How can a small protein recognize a site that is part exposed strand, part helix and part acidic loop? The target here, a DUF306 domain-containing protein from Flavobacteriaceae, presents all three, so a partner must accommodate backbone hydrogen bonding, nonpolar surface and charge within a small area.

Target sequence: MKKALKNLFACAIVVCANVSCSDSENDAETNPVSGSWRVEEVKISDGTLTQRAPNDEDIIITFEEGGAFTGSTSANTFGGRYEIEGTTLTMTEFTTTEVADTPFAGVFFDAISEAIVPNTTYAQFGFSFESQDLILIFGNSGEIVLEKQ

The starting design is a 93-residue minibinder: MKKLIVNFAGDDLEFSGEEIKVSKKKLDDGVLYRFVITRKGRKVVREVRVYYDDDGDEKLFASRSPNYSKEKMKIINSVPDDEFEPDDDVEIQ

This is the structural model for those sequences.
């Protein structure tokens, strides 16, 4: 269909329209959420239920630079793929083992489920930082507070 | 806004809403608690199952219990309200 004019491809033109693309992609490659994080607090059910991590219980999530994440609860492992776009983190894949687990792990998994975008299988969060914490927000008043490890 | 903090087997759960109603139903191996929170004109329902070990010690029951499949957990959540008794424990702020 196209051709010579592809000379232009004009990719030049691409230029005009999409300067923003280069901006975003550069920032996204910095991957500000990379590293290991402990789940410190979860707020679910439209903000009506909050549970802080029990003292002896660690749920750890590790976000890798290449777009994979892994993690563990007291009884299960989980992992998948994620993408960052602006201040949005999207889990495009999420899998977990299904061993009986703690109540806090249940609340954490419920948060992931509540973050699923309707009619998709993707879980999506806005994110921001407060002190050393990574704050994930989702749904109506949902929140996961992650402490850097 | 009102708050209710309840401790189940060492785990603190904090509920928040304009109204909070707590009820319970005794089960063969424990207690099913039901929290009905009203917020912005909507009711949000959360159920927590607690069971007791052979010594009578309270143990908190995760939503993914080895004794329940996902389908059985739906059955638990469908227990009629009239089988629940009011539970007036703890202060609601």
């Amino acid at each position: 269909m196209k051709k010579a004019l592809k000379n232009l491809f004009a990719c030049a033109i691409v230029v005009c329209a999409n300067v923003s693309c280069s901006d975003s992609e550069n920032d996204a490659e910095t991957n500000p959420v990379s590293g290991s994080w402990r789940v410190e607090e979860v707020k679910i059910s439209d903000g009506t239920l909050t549970q802080r991590a029990p003292n002896d219980e660690d749920i750890i999530i590790t976000f890798e630079e290449g777009g994979a994440f892994t993690g563990s609860t007291s009884a299960n492992t989980f992992g998948g793929r994620y993408e960052i776009e602006g201040t949005t983190l999207t889990m495009t894949e999420f899998t977990t083992t299904e061993v009986a687990d703690t109540p806090f792990a249940g609340v954490f998994f419920d948060a992931i489920s509540e973050a699923i975008v309707p009619n998709t299988t993707y879980a999506q969060f806005g994110f921001s930082f407060e002190s050393q914490d990574l704050i994930l927000i989702f749904g109506n008043s949902g929140e996961i507070v992650l402490e850097k490890q | 806004m009102k708050k209710l903090i309840v401790n189940f087997a060492g785990d603190d759960l904090e509920f928040s809403g304009e109204e909070i109603k707590v009820s319970k139903k005794k089960l063969d191996d424990g207690v099913l608690y039901r929290f009905v929170i009203t917020r912005k004109g909507r009711k949000v329902v959360r159920e927590v199952r607690v069971y007791y070990d052979d010594d009578g010690d309270e143990k908190l029951f995760a939503s993914r219990s080895p004794n329940y499949s996902k389908e059985k957990m739906k059955i638990i959540n469908s227990v009629p309200d009239d089988e629940f008794e009011p539970d007036d424990d703890v202060e609601i702020q």

All structures and effects on binding described here are predicted by computation, and none has been measured.

In the starting model, Glu14 and Ser16 on the binder's second strand pair with the backbone of target Thr50 and Thr48. The third and fourth strands add side chains around this pairing, and the fifth meets target Pro103 at the start of a helix. Each candidate is compared with the template, the best design so far.

## Candidate 1: positions 46 and 70

Combining p.Arg46Lys in the fourth strand with p.Lys70Leu in the binder's helix lowers predicted affinity. Binder Arg46 lies against target Leu49 and forms a salt bridge with target Asp110, whereas Lys70 has no lasting partner. The candidate cannot be placed reliably on the target. Loss of the guanidinium group is a plausible cause, although the substitutions are not tested separately.

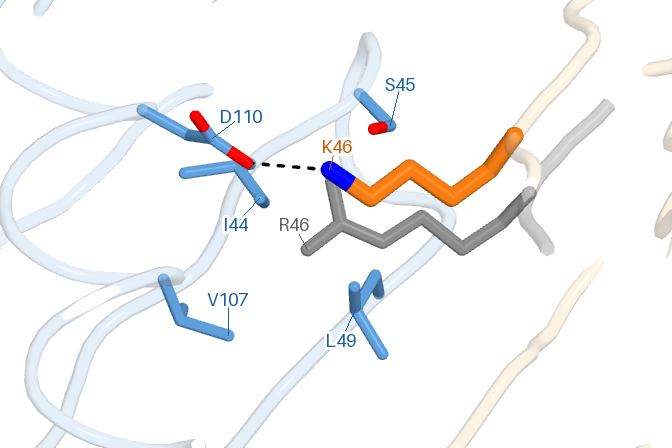
The p.Arg46Lys site, with the old side chain in gray, the new in orange, and target residues including Leu49 and Asp110 in blue. Only one of the repeated predictions is pictured each time, with dashes for its possible hydrogen bonds; only those that persist from model to model count as bonds in the text.

## Candidate 2: position 37

The third-strand substitution p.Ile37Val gives a better predicted binder and is carried forward. Both side chains rest against target Thr48, so the contacts alone do not explain the gain. Valine keeps the β-branching that suits a strand and, with one carbon fewer, may fit more easily.

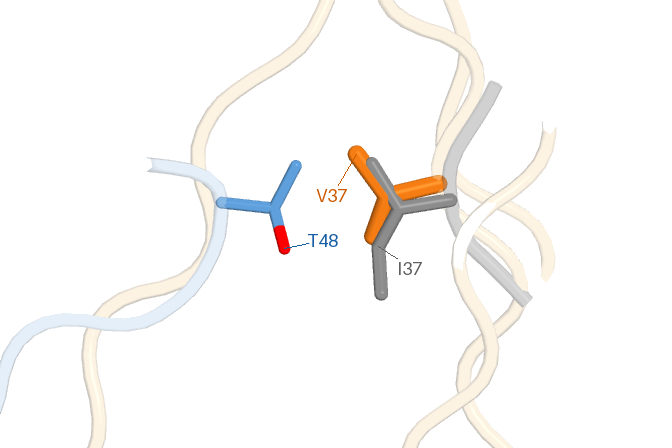
The p.Ile37Val substitution beside target Thr48.

## Candidate 3: position 44

In the fourth strand, p.Val44Glu is computed to be unfavorable. The template's valine sits against target Ser45, Asp46 and Thr48; with glutamate, no dependable bound arrangement emerges. A carboxylate here probably pays both for shedding water and for approaching the target's aspartate.

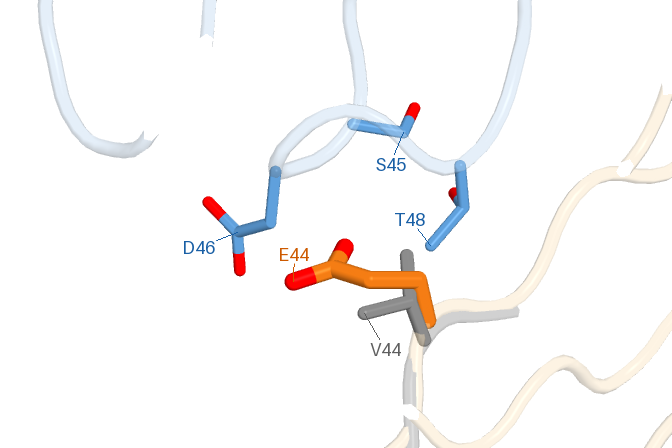
The p.Val44Glu candidate laid onto the template's pose, near target Ser45, Asp46 and Thr48.

## Candidate 4: positions 11, 61 and 92

With p.Asp11Val, p.Phe61Met and p.Ile92Leu together, predicted affinity is lower. On the second strand, Asp11 meets target Pro54, whereas valine only grazes target Gln51. On the fifth, methionine retains little of phenylalanine's contact with target Pro103. Binder loop position 92 stays out of the interface, and the binder shifts. Poorer coverage of the two prolines may account for the loss.

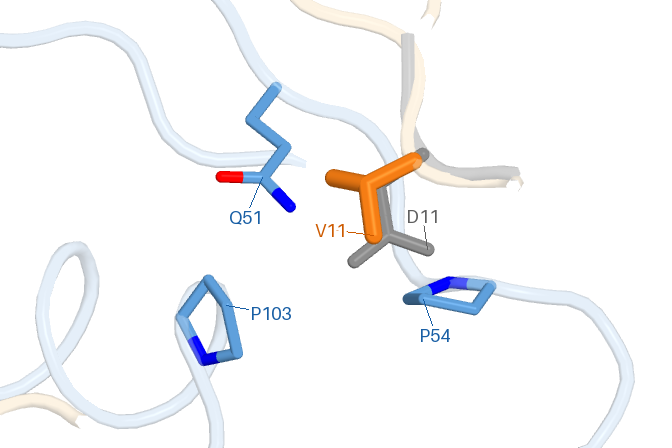
The p.Asp11Val site with target Gln51, Pro54 and Pro103.

## Candidate 5: position 11

On its own, p.Asp11Tyr raises predicted affinity and enters the template. Tyrosine keeps the contact with target Pro54, extends to target Pro103 and Phe104, and hydrogen-bonds to target Glu57. As the binder resettles, its Glu14 also lies against target Thr50. The gain plausibly reflects tyrosine's dual character: a ring for the nonpolar patch and a hydroxyl for the neighboring carboxylate.

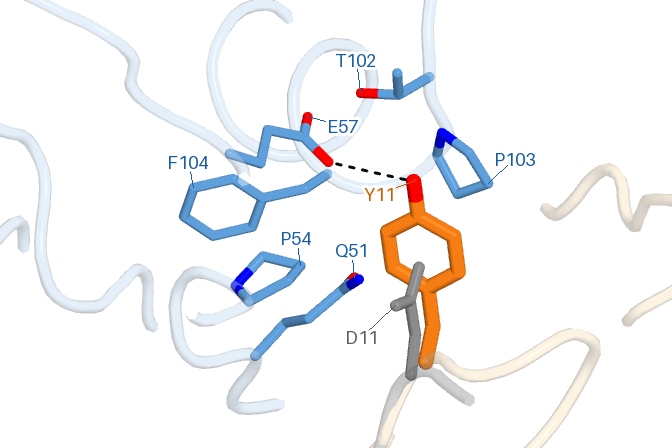
The p.Asp11Tyr substitution among target Pro54, Glu57, Pro103 and Phe104.

## Candidate 6: position 42

The fourth-strand substitution p.Arg42Asn leaves predicted affinity about the same and is not retained. Arginine's salt bridge to target Asp46 disappears, asparagine finds no steady partner, and the binder moves. This ion pair seems to contribute little overall, as is common where water competes for the charges.

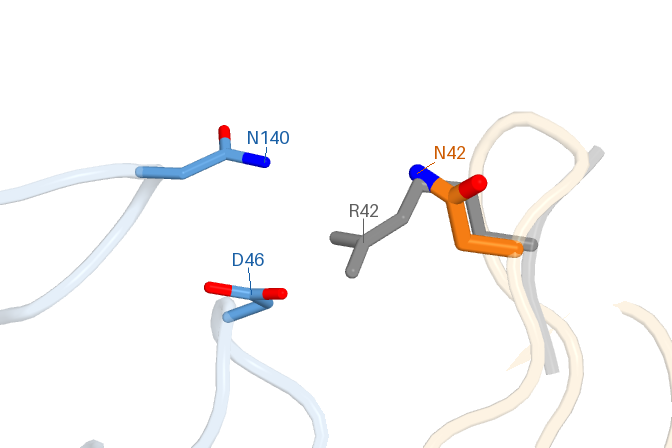
The p.Arg42Asn site with target Asp46 and Asn140.

## Candidate 7: position 65

In a binder loop, p.Ser65Asn is computed to be neutral, so the template stands. Serine has no persistent contact, while asparagine brushes target Ser45. In the shifted complex, binder Leu60 leaves target Pro103; these changes may be minor or may cancel.

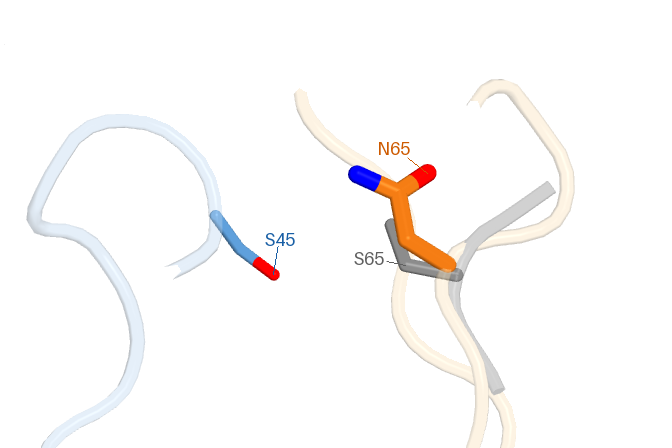
The p.Ser65Asn substitution near target Ser45.

## Candidate 8: positions 42 and 46

The fourth-strand pair p.Arg42Lys and p.Arg46His is computed to be favorable, and both join the template. The binder repositions, and the salt bridge from position 42 to target Asp46 dwindles to a glancing contact. Binder Arg46, which in the preceding template hydrogen-bonds to target Ser45, gives way to a histidine that bonds to target Thr48 and still covers target Leu49. A compact polar ring may suit the space beside the paired strands, but its effect is not isolated.

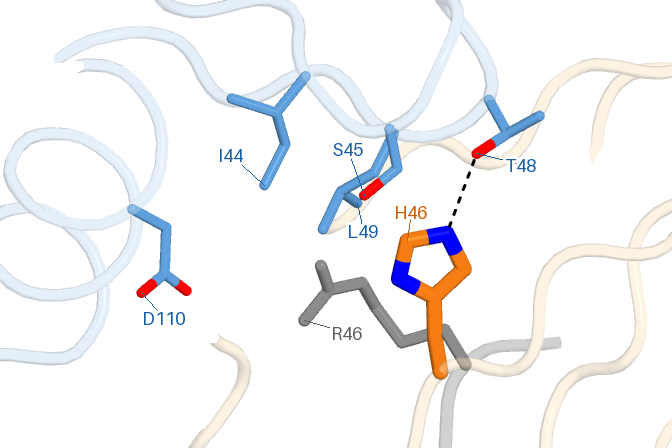
The p.Arg46His site with target Ser45, Thr48, Leu49 and Asp110.

## Candidate 9: position 68

The loop substitution p.Tyr68Asn makes no appreciable difference to predicted affinity and is set aside. Tyrosine has no regular contact, and asparagine only skims target Asp110 after a shift of the binder. Neither appears to add much to recognition.

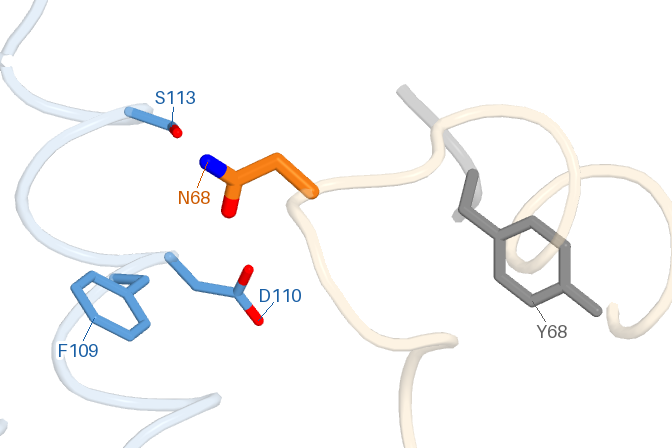
The p.Tyr68Asn site near target Phe109, Asp110 and Ser113, with the template laid onto the candidate's pose.

## Candidate 10: positions 5 and 40

Together, p.Ile5Pro and p.Lys40Asp give a far poorer predicted binder. Loop residue Lys40 hydrogen-bonds to target Asn140, and aspartate does not replace that bond. The binder shifts: its His46 loses the bond to target Thr48, its Arg39 trades target Ser141 for Thr48 as a bonding partner, and its Glu14 loses packing against target Thr50. Binder position 5 makes no steady contact in either form, but proline lacks a backbone NH and could distort the first strand. Either substitution could be responsible.

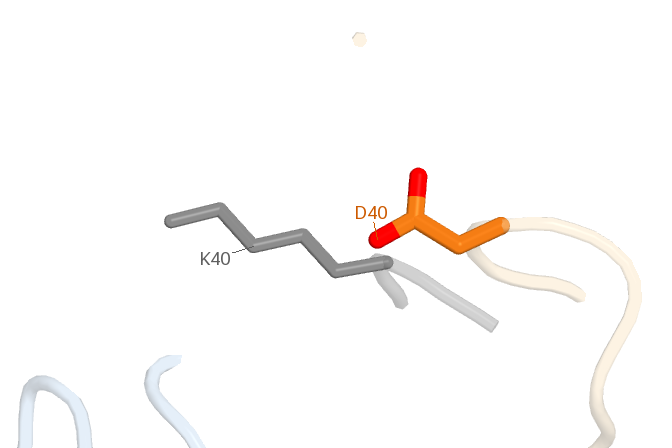
The p.Lys40Asp site, with the template laid onto the candidate's pose and no target residue near enough to draw.

## Candidate 11: positions 13 and 46

When p.Leu13Ile accompanies p.His46Phe, predicted affinity is much lower. On the second strand, isoleucine keeps leucine's contact with target Leu49 but not with Gln51. Phenylalanine lies against target Ser45, Thr48 and Leu49 but cannot supply histidine's hydrogen bond. Binder Arg39 also loses target Ser141, and binder Val44 loses target Thr48. Similar size seems a poor replacement for exact branching or polarity, though their shares are unresolved.

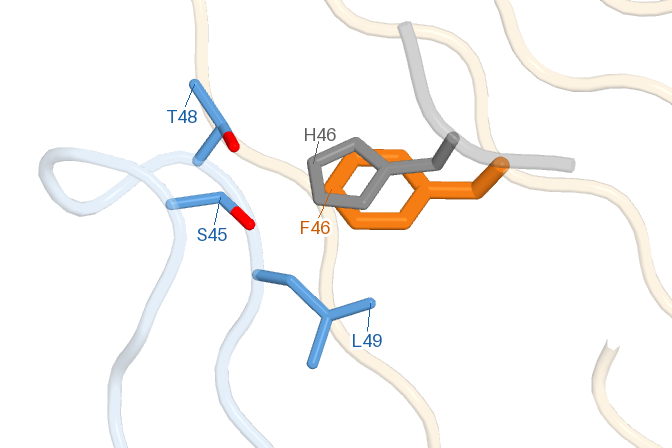
The p.His46Phe substitution beside target Ser45, Thr48 and Leu49.

## Candidate 12: position 39

The third-strand charge reversal p.Arg39Asp is computed to be roughly neutral and is not kept. Arginine touches target Thr48 and hydrogen-bonds to the target's Ser141 and Asp46 backbone; aspartate does none of this. In the shifted complex, binder Pro66 reaches target Ala100, which may compensate, but the contacts do not fully explain the tolerance.

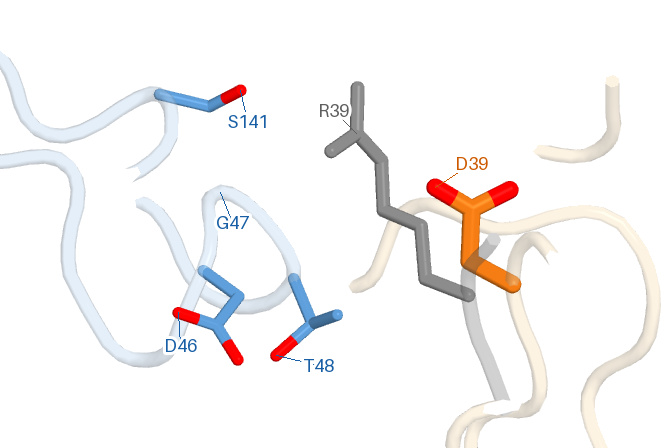
The p.Arg39Asp site with target Asp46, Gly47, Thr48 and Ser141.

## Candidate 13: positions 11, 12 and 67

The combination of p.Tyr11Lys, p.Asp12Leu and p.Asn67Phe is computed to be strongly unfavorable. No trustworthy complex is obtained. In the template, Asp12 only grazes target Thr50 and Gln51, and loop residue Asn67 has no steady partner. Removing the Tyr11 ring from the target's prolines and Phe104 is therefore the likeliest cause, although the other substitutions may contribute.

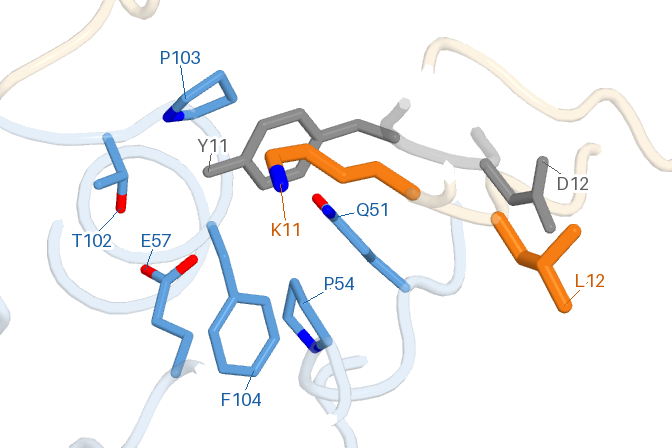
The p.Tyr11Lys and p.Asp12Leu sites with target Gln51, Pro54, Glu57, Pro103 and Phe104.

## Candidate 14: positions 37 and 39

Pairing p.Val37Thr with p.Arg39Lys on the third strand yields a poorer predicted binder. Threonine still meets target Thr48, while lysine keeps only the bond to the backbone of target Asp46. Binder Val44 loses target Thr48, although binder Arg64 gains a salt bridge to target Asp110. Since position 39 tolerates even aspartate, suspicion falls on the hydroxyl that replaces a methyl group at position 37.

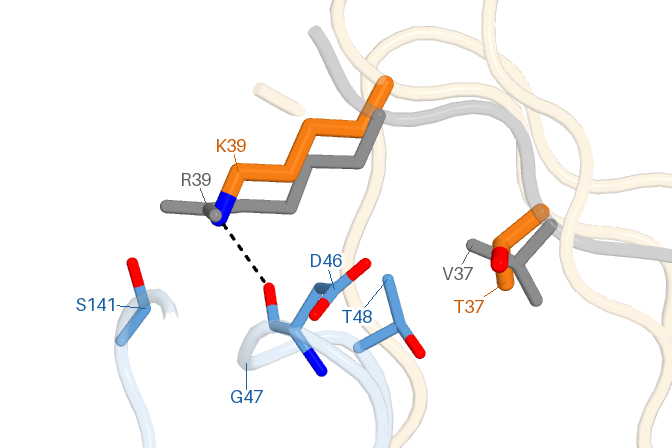
The p.Val37Thr and p.Arg39Lys substitutions near target Asp46, Thr48 and Ser141.

## Candidate 15: positions 49, 62 and 64

With p.Arg49Tyr, p.Ala62Leu and p.Arg64Lys, predicted affinity is higher, and all three are retained. On the fifth strand, leucine lightly touches target Gln51, Pro103 and Val107, where the template's alanine has no steady contact. Binder position 49, on the fourth strand, stays out of the interface, and loop position 64 still skims target Ser45 and Asp110. Binder Leu13 loses target Leu49. Leu62 may fill spare room, but such faint contacts do not establish the cause.

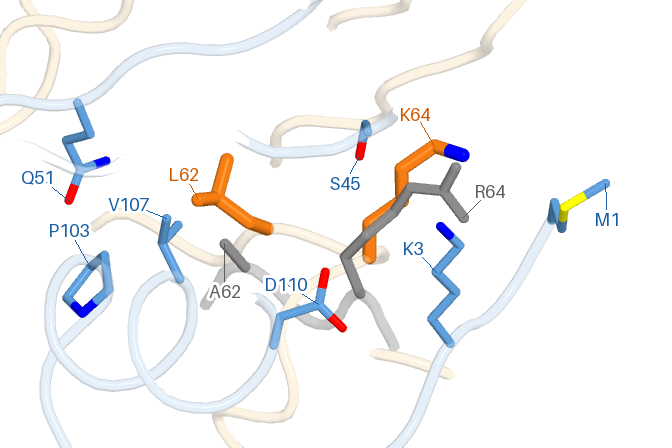
The p.Ala62Leu and p.Arg64Lys sites with target Ser45, Gln51, Pro103, Val107 and Asp110.

## What the site asks of a binder

Candidate 15 is the best of the series and a far better predicted binder than the start, with a confidently modelled interface. It carries p.Asp11Tyr, p.Ile37Val, p.Arg42Lys, p.Arg46His, p.Arg49Tyr, p.Ala62Leu and p.Arg64Lys.

Final sequence: MKKLIVNFAGYDLEFSGEEIKVSKKKLDDGVLYRFVVTRKGKKVVHEVYVYYDDDGDEKLFLSKSPNYSKEKMKIINSVPDDEFEPDDDVEIQ

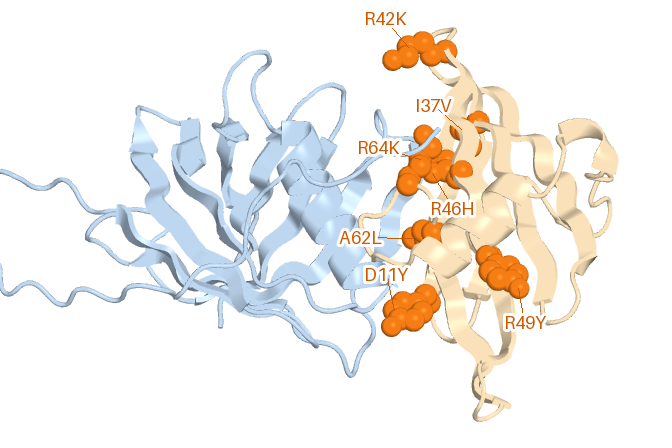
The final complex, with the target in pale blue, the binder in pale orange, and side chains that differ from the start as orange spheres.

The predictions favor a binder that pairs its backbone, at positions 14 and 16, with target Thr50 and Thr48, then surrounds that strand with closely fitting side chains. Small nonpolar valines at binder positions 37 and 44 suit target Thr48. Binder Leu13 and Phe15 cover target Gln51 and Leu49, and histidine at binder position 46 combines packing with a hydrogen bond. At binder position 11, tyrosine is favored, spanning the target's nonpolar patch and Glu57. Binder Leu60, Ser65 and Pro66 complete the interface along the target's helix.

The charged contacts of binder positions 39 and 42 appear individually dispensable, even though Lys42 forms a salt bridge with target Asp46 in the final model. The predictions argue directly against glutamate at binder position 44. From combined substitutions only, they also counsel caution with valine or lysine at 11, threonine at 37, lysine or phenylalanine at 46, isoleucine at 13, aspartate at 40 and proline in the first strand.